The target is dynein light chain from Pan troglodytes: CDRKAVIKYADMSEEMQQDSVECAAQALEKYNIEDTAAHIKKEFDKKYNPTWSCVVRRNFGSYLTHETKHFIYFYLGQVAILLFKSS

The starting nanobody, numbered sequentially along its chain, is: QVQLVETGGGLVQAGGSLRLSCVASGGTDGIIPMGWFRQAPGKERDFVAGIFLPIDHTYYQDSVKGRFTISRDNAKNTVYLQMNSLKPEDTAVYYCKASVEYSDGSPDSYDVWGRGTLVTVSS

Folding the sequences together gives this model.
């Protein structure tokens, strides 16, 4: 098992945090990085209502949001994942 | 090496406003959160406000909500603290803090602090 989960920053329930890690872990087994981000967003829009954004490593450019409801930033192994809900 | 420099402190009357700046320099690509802490004489350093830079998610200590606003300037790696409706109890040395990830792909990070800027609020 080479994907140790490390949650670095979060503003969401512990249940959502666990869901984030689990969803990302499953997606990384099936998809490349870009498709992983899309999969996580799709699952979270479905379970927790739109609108989620997911960015997987690289180019953490600024996102201009008026207000962020929930977010989590975590690693699975050396893959950094940022998942957040726009207002 | 990341370095943080605070400016904007000074003396102000109660009810007044100040804007603090924290300029980050030296290999800043790895900075993820930045924030402000303050230390009043004889007290421990307390959290004031923070910002998670990729998405500008902000946090505030309850006693400053509605009065202080943290923000940033992408062009200069600068974080601001706008302090309004200042009270004598806001008197403290204000420190900027950043957590910086190493460039090795690991989740590890290290903390960097500025030298502080004094804010004095007179009654």
């Amino acid at each position: 098992c080479d994907r140790k989960a490390v949650i670095k920053y979060a503003d969401m329930s512990e249940e959502m945090q666990q869901d984030s890690v689990e969803c990302a872990a499953q997606a990384l087994e099936k998809y490349n990085i870009e498709d992983t981000a899309a999969h996580i967003k799709k699952e979270f829009d479905k379970k927790y209502n739109p609108t989620w954004s997911c960015v997987v490593r690289r180019n953490f450019g600024s996102y201009l949001t008026h207000e962020t409801k929930h977010f989590i930033y975590f690693y699975l192994g050396q893959v950094a994942i940022l998942l957040f809900k726009s207002s | 090496q990341v370095q943080l420099v605070e400016t904007g402190g000074g003396l102000v009357q109660a009810g007044g406003s100040l804007r603090l700046s924290c300029v980050a320099s030296g290999g800043t690509d790895g900075i993820i959160p930045m924030g402000w802490f303050r230390q009043a004489p004889g007290k421990e350093r307390d959290f004031v406000a923070g910002i998670f830079l990729p998405i500008d998610h902000t946090y505030y200590q309850d006693s400053v909500k509605g009065r202080f606003t943290i923000s940033r300037d992408n062009a200069k790696n600068t974080v601001y603290l706008q302090m309004n409706s200042l009270k004598p109890e806001d008197t403290a040395v204000y420190y900027c803090k950043a957590s910086v990830e190493y460039s090795d792909g690991s989740p590890d990070s290290y903390d960097v602090w500025g030298r502080g800027t004094l804010v004095t609020v007179s009654s």

Every structure and binding effect described here is a computed prediction, not a measurement.

What happens with P33D+P54L+S109L? In the binder, CDR1's Pro33 rests on target Tyr9, CDR2's Pro54 shares a backbone hydrogen bond with target Tyr63, and CDR3's Ser109 grazes target Lys8. The candidate is inferior to the starting design by the score. It has no reliable docked position, and the three mutations cannot be judged separately.

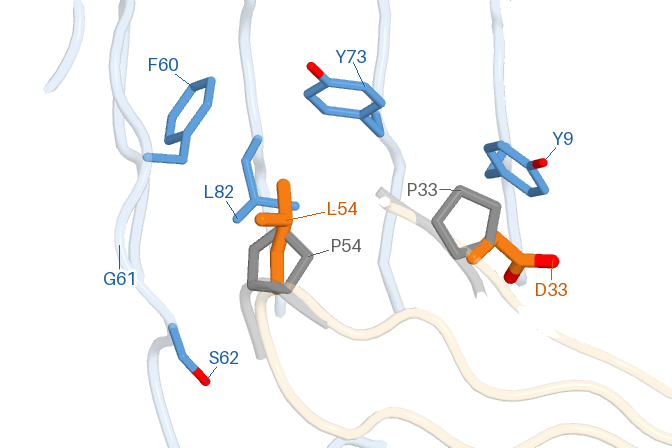
P54L and P33D near target Tyr9, Phe60 and Tyr73, with old side chains gray, new ones orange and target residues blue. Each close-up shows one of several predicted models, with close polar atoms joined by dashes; the discussion ignores those that don't recur across predictions.

How does F52Y+S99Y+E101V fare? CDR2's Phe52 lies against target Tyr9, Phe71, Tyr73 and Leu82. In CDR3, Ser99 brushes target Tyr9, while Glu101 forms a salt bridge with target Lys8 and hydrogen bonds with Tyr73 and Tyr75. By the score, this is far inferior. Its placement is uncertain, perhaps because valine cannot make those polar bonds.

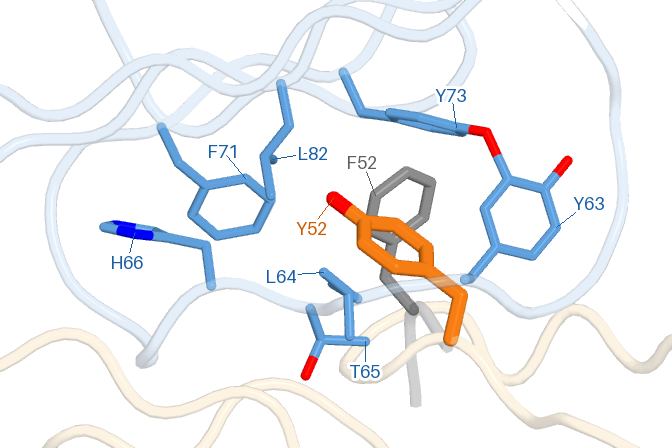
F52Y beside target Phe71, Tyr73 and Leu82.

What about F52A+H57L+S99W+P107W? Besides Phe52 and Ser99, this replaces CDR2's His57, hydrogen-bonded to target Asp11 and Thr68, and CDR3's Pro107, which touches target Val6, Lys8 and Tyr75. The score marks it far inferior. No dependable complex emerges, and losing both an aromatic ring and histidine's bonds may contribute.

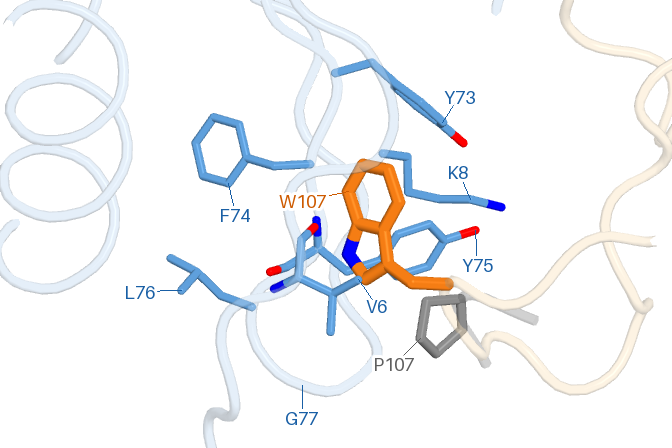
P107W laid onto the earlier pose, near target Val6, Lys8 and Tyr75.

Does Y102D matter, given that CDR3's Tyr102 has no lasting target contact? The score is essentially unchanged. Aspartate makes no steady contact either, although binder Ser106 gains a backbone hydrogen bond to target Tyr75. The starting design remains the current lead.

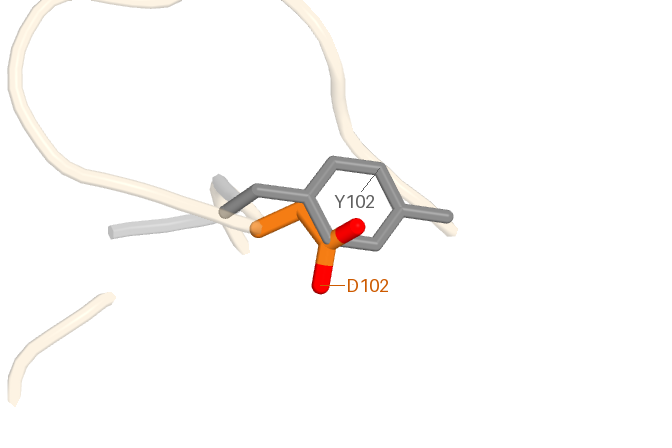
Y102D, with no target residue close enough to draw.

How does CDR3 respond to S99P+G105D+S109T? Ser99 and Ser109 only skim the target, as does Gly105 near target Tyr75, Gly77 and Gln78. The result is far inferior by the score. The binder cannot be placed confidently, and such light original contacts do not explain why.

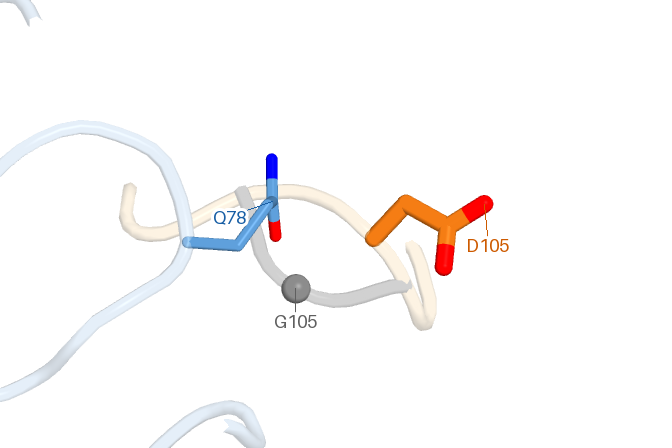
G105D near target Gln78.

What does P33W+F52M+P107L+S109D do? It replaces Pro33 on target Tyr9, Phe52 in the hydrophobic patch around target Phe71, Pro107 against target Val6 and Tyr75, and Ser109 near target Lys8. This candidate is far superior by the score and becomes the current lead.

The binder shifts. Trp33 lies on target Tyr9, Met52 keeps target Phe71, Tyr73 and Leu82, Asp109 hydrogen-bonds to target Tyr75, and Leu107 has no steady partner. Binder Pro54 reaches target Phe60 and binder Lys97 bonds to Tyr9, while binder Glu101 loses its salt bridge. A broad ring on Tyr9 beside a flexible methionine plausibly fits better, though no single mutation can take the credit.

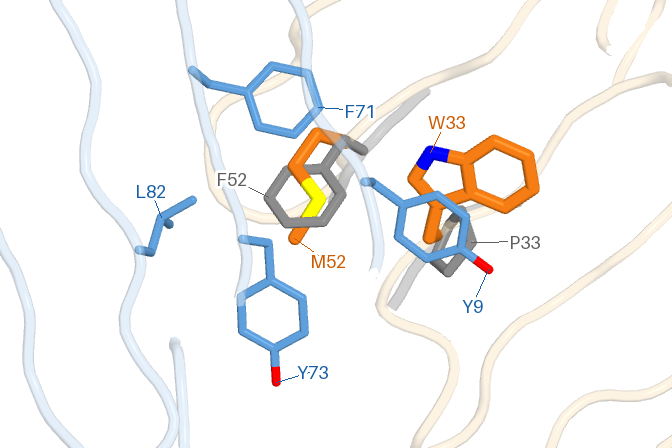
F52M and P33W with target Tyr9, Phe71, Tyr73 and Leu82.

Where does Y59S+E101D+D111F take the design? CDR2's Tyr59 contacts target Asp11 and Phe71, Glu101 still bonds to target Tyr73 and Tyr75, and CDR3's Asp111 pairs with target Lys8. Against the current lead, it is far inferior by the score. The docking is unreliable, possibly because a ring, a charge pair and glutamate's reach go together.

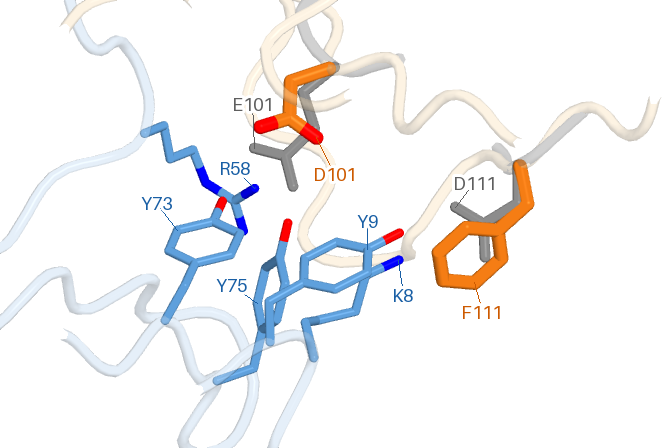
E101D and D111F laid onto the earlier pose, near target Lys8, Tyr73 and Tyr75.

What comes of I32Y+Y59K+S99Q? CDR1's Ile32 touches target Tyr73, Tyr59 sits on target Asp11 and Phe71, and Ser99 now hydrogen-bonds to target Tyr9. The candidate proves far inferior by the score. With no clear binding position, there is no sign that lysine pairs with Asp11, and the larger residues at 32 and 99 may crowd the interface.

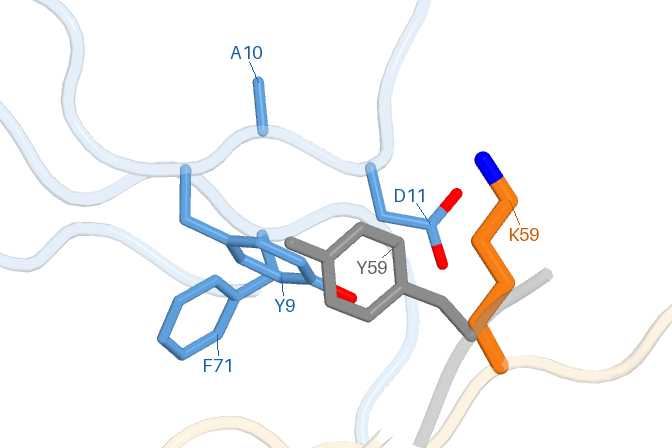
Y59K beside target Asp11 and Phe71.

How about W33R+P54L+S99D? Trp33 and Ser99 both meet target Tyr9, and Pro54 meets target Phe60 and Tyr63. By the score it is far inferior. No stable arrangement is predicted, perhaps because two charges now flank Tyr9 or because the CDR2 loop loses proline's rigidity.

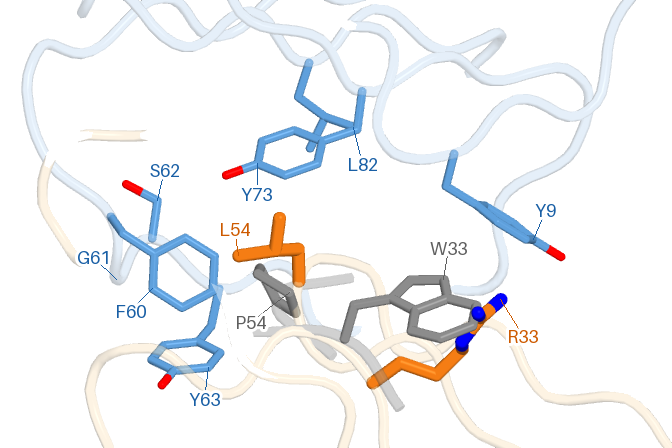
P54L and W33R near target Tyr9, Phe60 and Tyr63.

What is the effect of Y59M+K97M+S99W+E101L? Tyr59 covers target Asp11 and Phe71, CDR3's Lys97 and Ser99 bond to target Tyr9, and Glu101 bonds to target Tyr73 and Tyr75. The score rates it far inferior. The complex is poorly defined, which may reflect hydrophobic groups displacing the partners of the target's tyrosine hydroxyls.

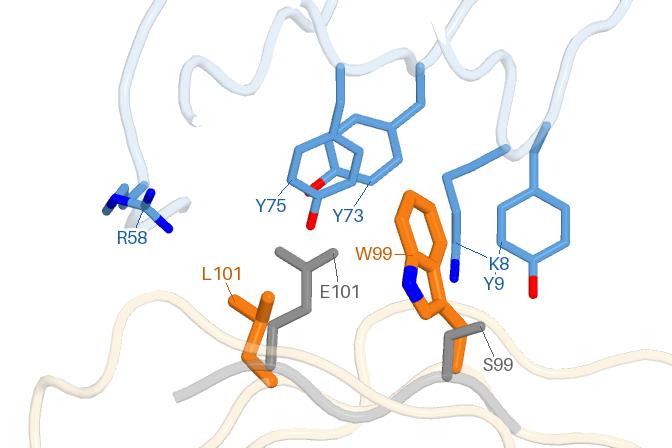
S99W and E101L laid onto the earlier pose, near target Tyr9, Tyr73 and Tyr75.

What follows from M52F+S99A+S103R? Met52 sits on target Phe71, Tyr73 and Leu82, Ser99 bonds to target Tyr9, and CDR3's Ser103 touches target Asn59. This one is far inferior by the score. It still docks, with Phe52 adding contact with Tyr9, but Ala99 hardly reaches that ring and Arg103 has no steady partner. Both Ser99's and Lys97's hydrogen bonds to Tyr9 vanish, a plausible cost that extra packing does not repay.

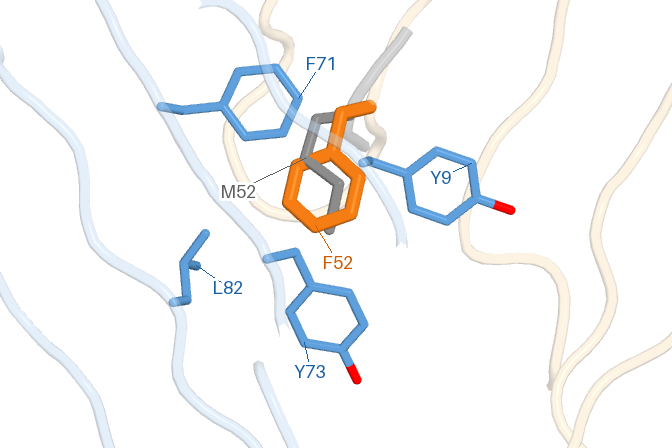
M52F with target Tyr9, Phe71, Tyr73 and Leu82.

How does W33E+P54L+D109L compare? Trp33 covers target Tyr9, Pro54 adjoins target Phe60 and Tyr63, and Asp109 bonds to target Tyr75. It comes out far inferior by the score. No trustworthy placement is found, and any of the three mutations could be responsible.

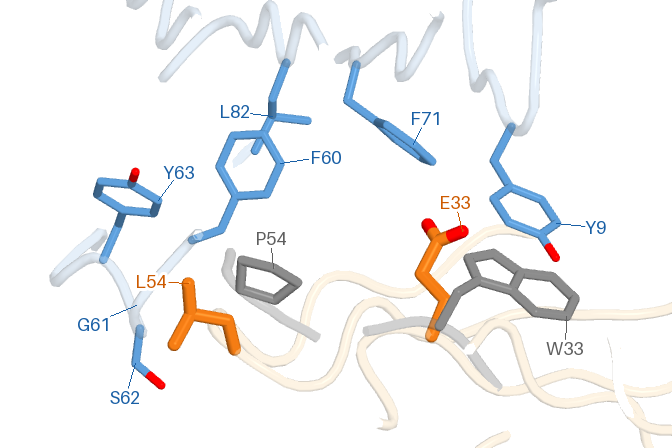
P54L and W33E laid onto the earlier pose, near target Tyr9, Phe60 and Tyr63.

What does G30D+Y102D+G105D bring, when CDR1's Gly30 and CDR3's Tyr102 and Gly105 all lack steady target contacts? The candidate is superior by the score and takes over as the current lead. Asp102 grazes target Arg58, while the other aspartates make no lasting contact. Binder Ser106 and Leu107 now engage target Gln78, although binder Ser103 leaves target Asn59 and binder Lys97 nears the like-charged target Lys8. The benefit may come indirectly, from a repositioned CDR3.

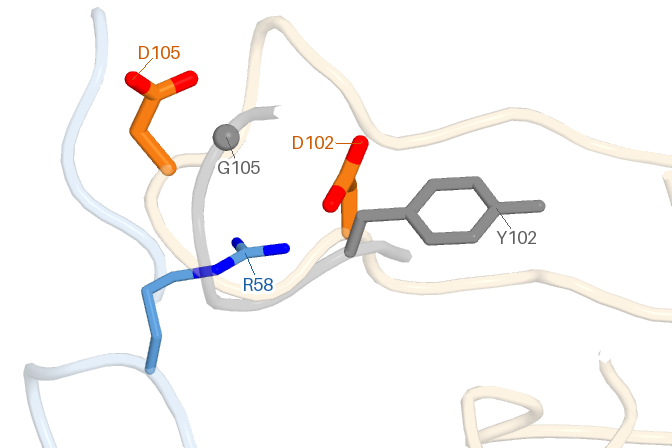
Y102D and G105D, with target Arg58.

What does S99L do alone, replacing the serine that touches and hydrogen-bonds to target Tyr9? By the score, the candidate is far inferior. Its docking becomes uncertain. Leucine is bulkier and has no hydroxyl, so this site probably wants a small hydrogen-bonding group, consistent with the other substitutions here.

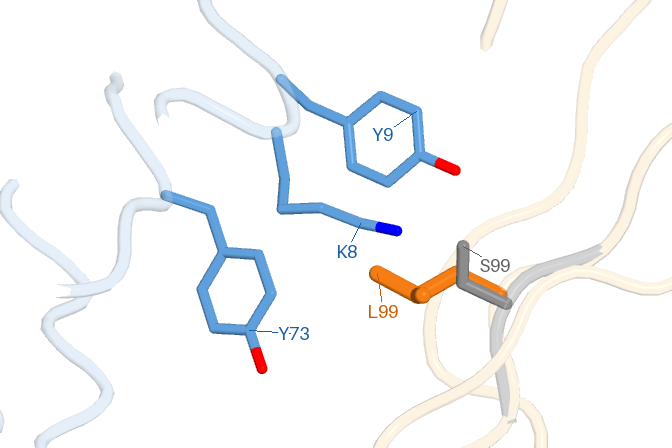
S99L laid onto the earlier pose, near target Lys8, Tyr9 and Tyr73.

How does W33E+M52F+D109Y turn out? Trp33 rests on target Tyr9, Met52 on target Phe71, Tyr73 and Leu82, and Asp109 bonds to target Tyr75. The score finds it far inferior. It has no convincing bound position, suggesting that rings at 52 and 109 do not make up for what is removed.

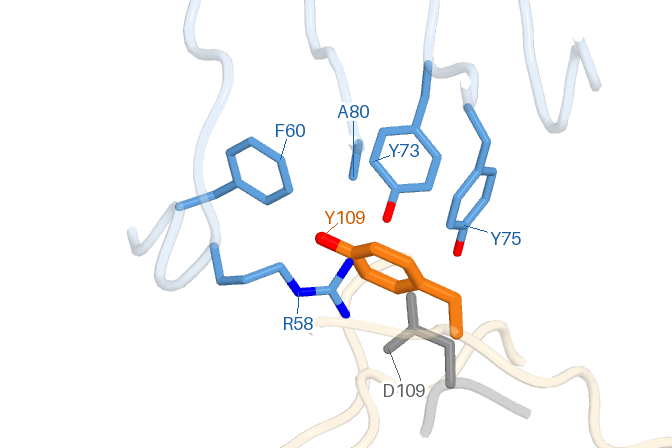
D109Y laid onto the earlier pose, near target Arg58, Tyr73 and Tyr75.

And D109L by itself, at the aspartate bonded to target Tyr75? It is far inferior by the score. The binder no longer settles reliably. Leucine is similar in shape but cannot accept a hydrogen bond, so the carboxylate's chemistry likely matters more than filling the space.

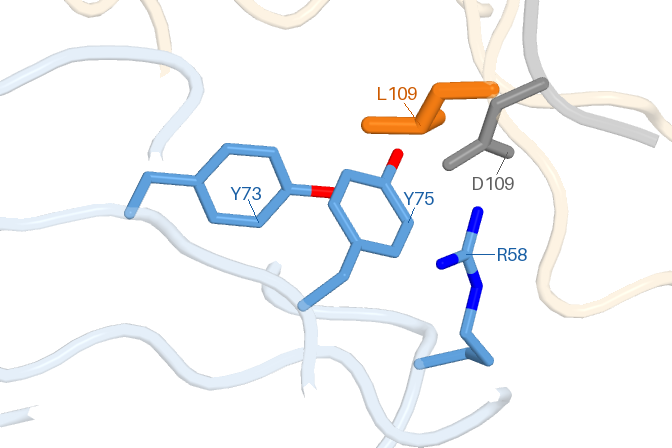
D109L laid onto the earlier pose, near target Arg58, Tyr73 and Tyr75.

What happens when W33P+D105G+D109S restores three starting residues? Trp33 contacts target Tyr9, Asp105 has no steady partner, and Asp109 bonds to target Tyr75. The outcome is far inferior by the score. No confident complex forms, perhaps because the shifted arrangement depends on tryptophan's surface and aspartate's charge.

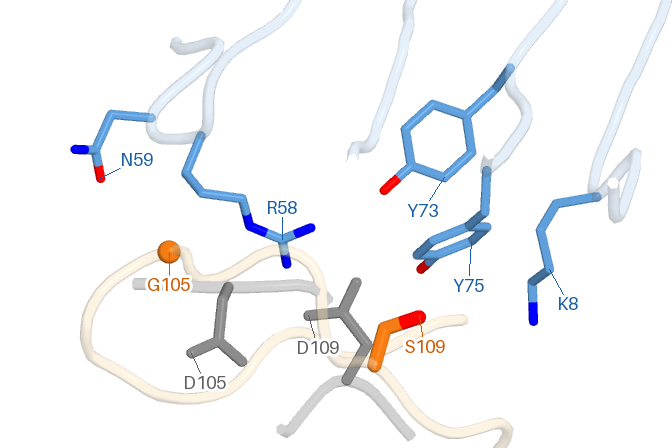
D109S and D105G laid onto the earlier pose, near target Arg58, Tyr73 and Tyr75.

What does W33D do on its own to the packing against target Tyr9? The score places it as far inferior. The predicted position is unreliable. A small charged group probably cannot replace a broad aromatic face, which fits the results with arginine, glutamate and proline here.

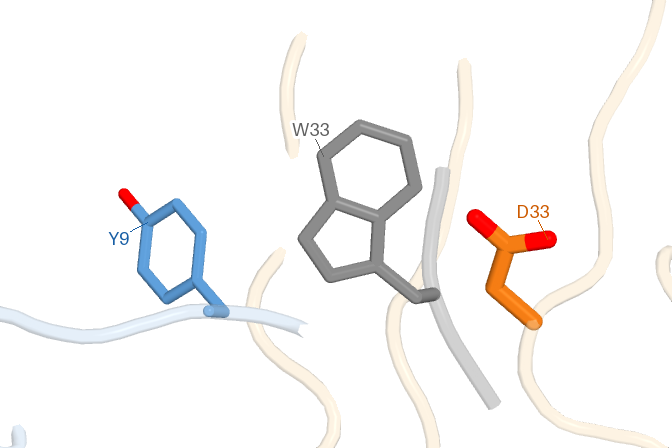
W33D beside target Tyr9.

What about D102G, at the CDR3 aspartate that only brushes target Arg58? This candidate is superior by the score and becomes the current lead. Gly102 makes no steady contact, but binder Asp105 now meets target Gln78, and binder Ser106 hydrogen-bonds to the backbones of target Gly77 and Gln78. Since tyrosine and aspartate scored alike here earlier, glycine's flexibility may be what lets the loop settle.

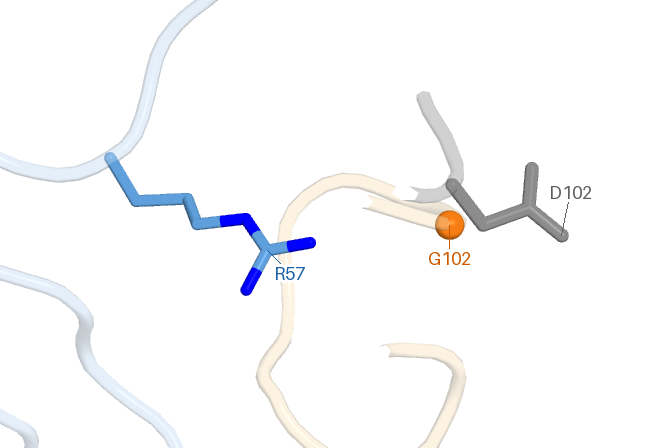
D102G, with target Arg57.

The best design overall carries G30D+P33W+F52M+Y102G+G105D+P107L+S109D. It is far superior to the start by the score, and its interface is confidently predicted.

Its sequence is: QVQLVETGGGLVQAGGSLRLSCVASGGTDDIIWMGWFRQAPGKERDFVAGIMLPIDHTYYQDSVKGRFTISRDNAKNTVYLQMNSLKPEDTAVYYCKASVEGSDDSLDDYDVWGRGTLVTVSS

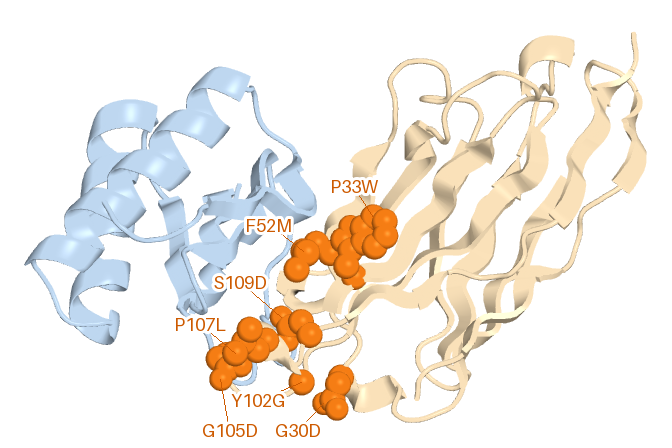
The whole final complex, with the target pale blue, the binder pale orange and side chains that differ from the start as orange spheres.

For this target, the predictions favor surrounding its Tyr9 with a large aromatic at binder position 33, a small hydroxyl at 99 and a hydrogen bond from Lys97. The target's Phe71, Tyr73, Leu82 and Phe84 suit hydrophobic partners, here Ile32, Met52 and Ile55, though methionine's merit is never isolated. Binder Pro54 meets target Phe60 and Tyr63, while binder His57 and Tyr59 cover the region around target Asp11 and Thr68.

In CDR3, the predictions favor aspartates at 109 and 111, for target Tyr75 and Lys8 respectively, and glycine at 102, with binder residues 105 to 107 lying against target Gln78. Binder Glu101 ends up against target Phe60. The clearest things to avoid, each tested alone, are aspartate at 33 and leucine at 99 or 109. More broadly, the modelled interface disfavors trading its hydrogen bonds for hydrophobic bulk.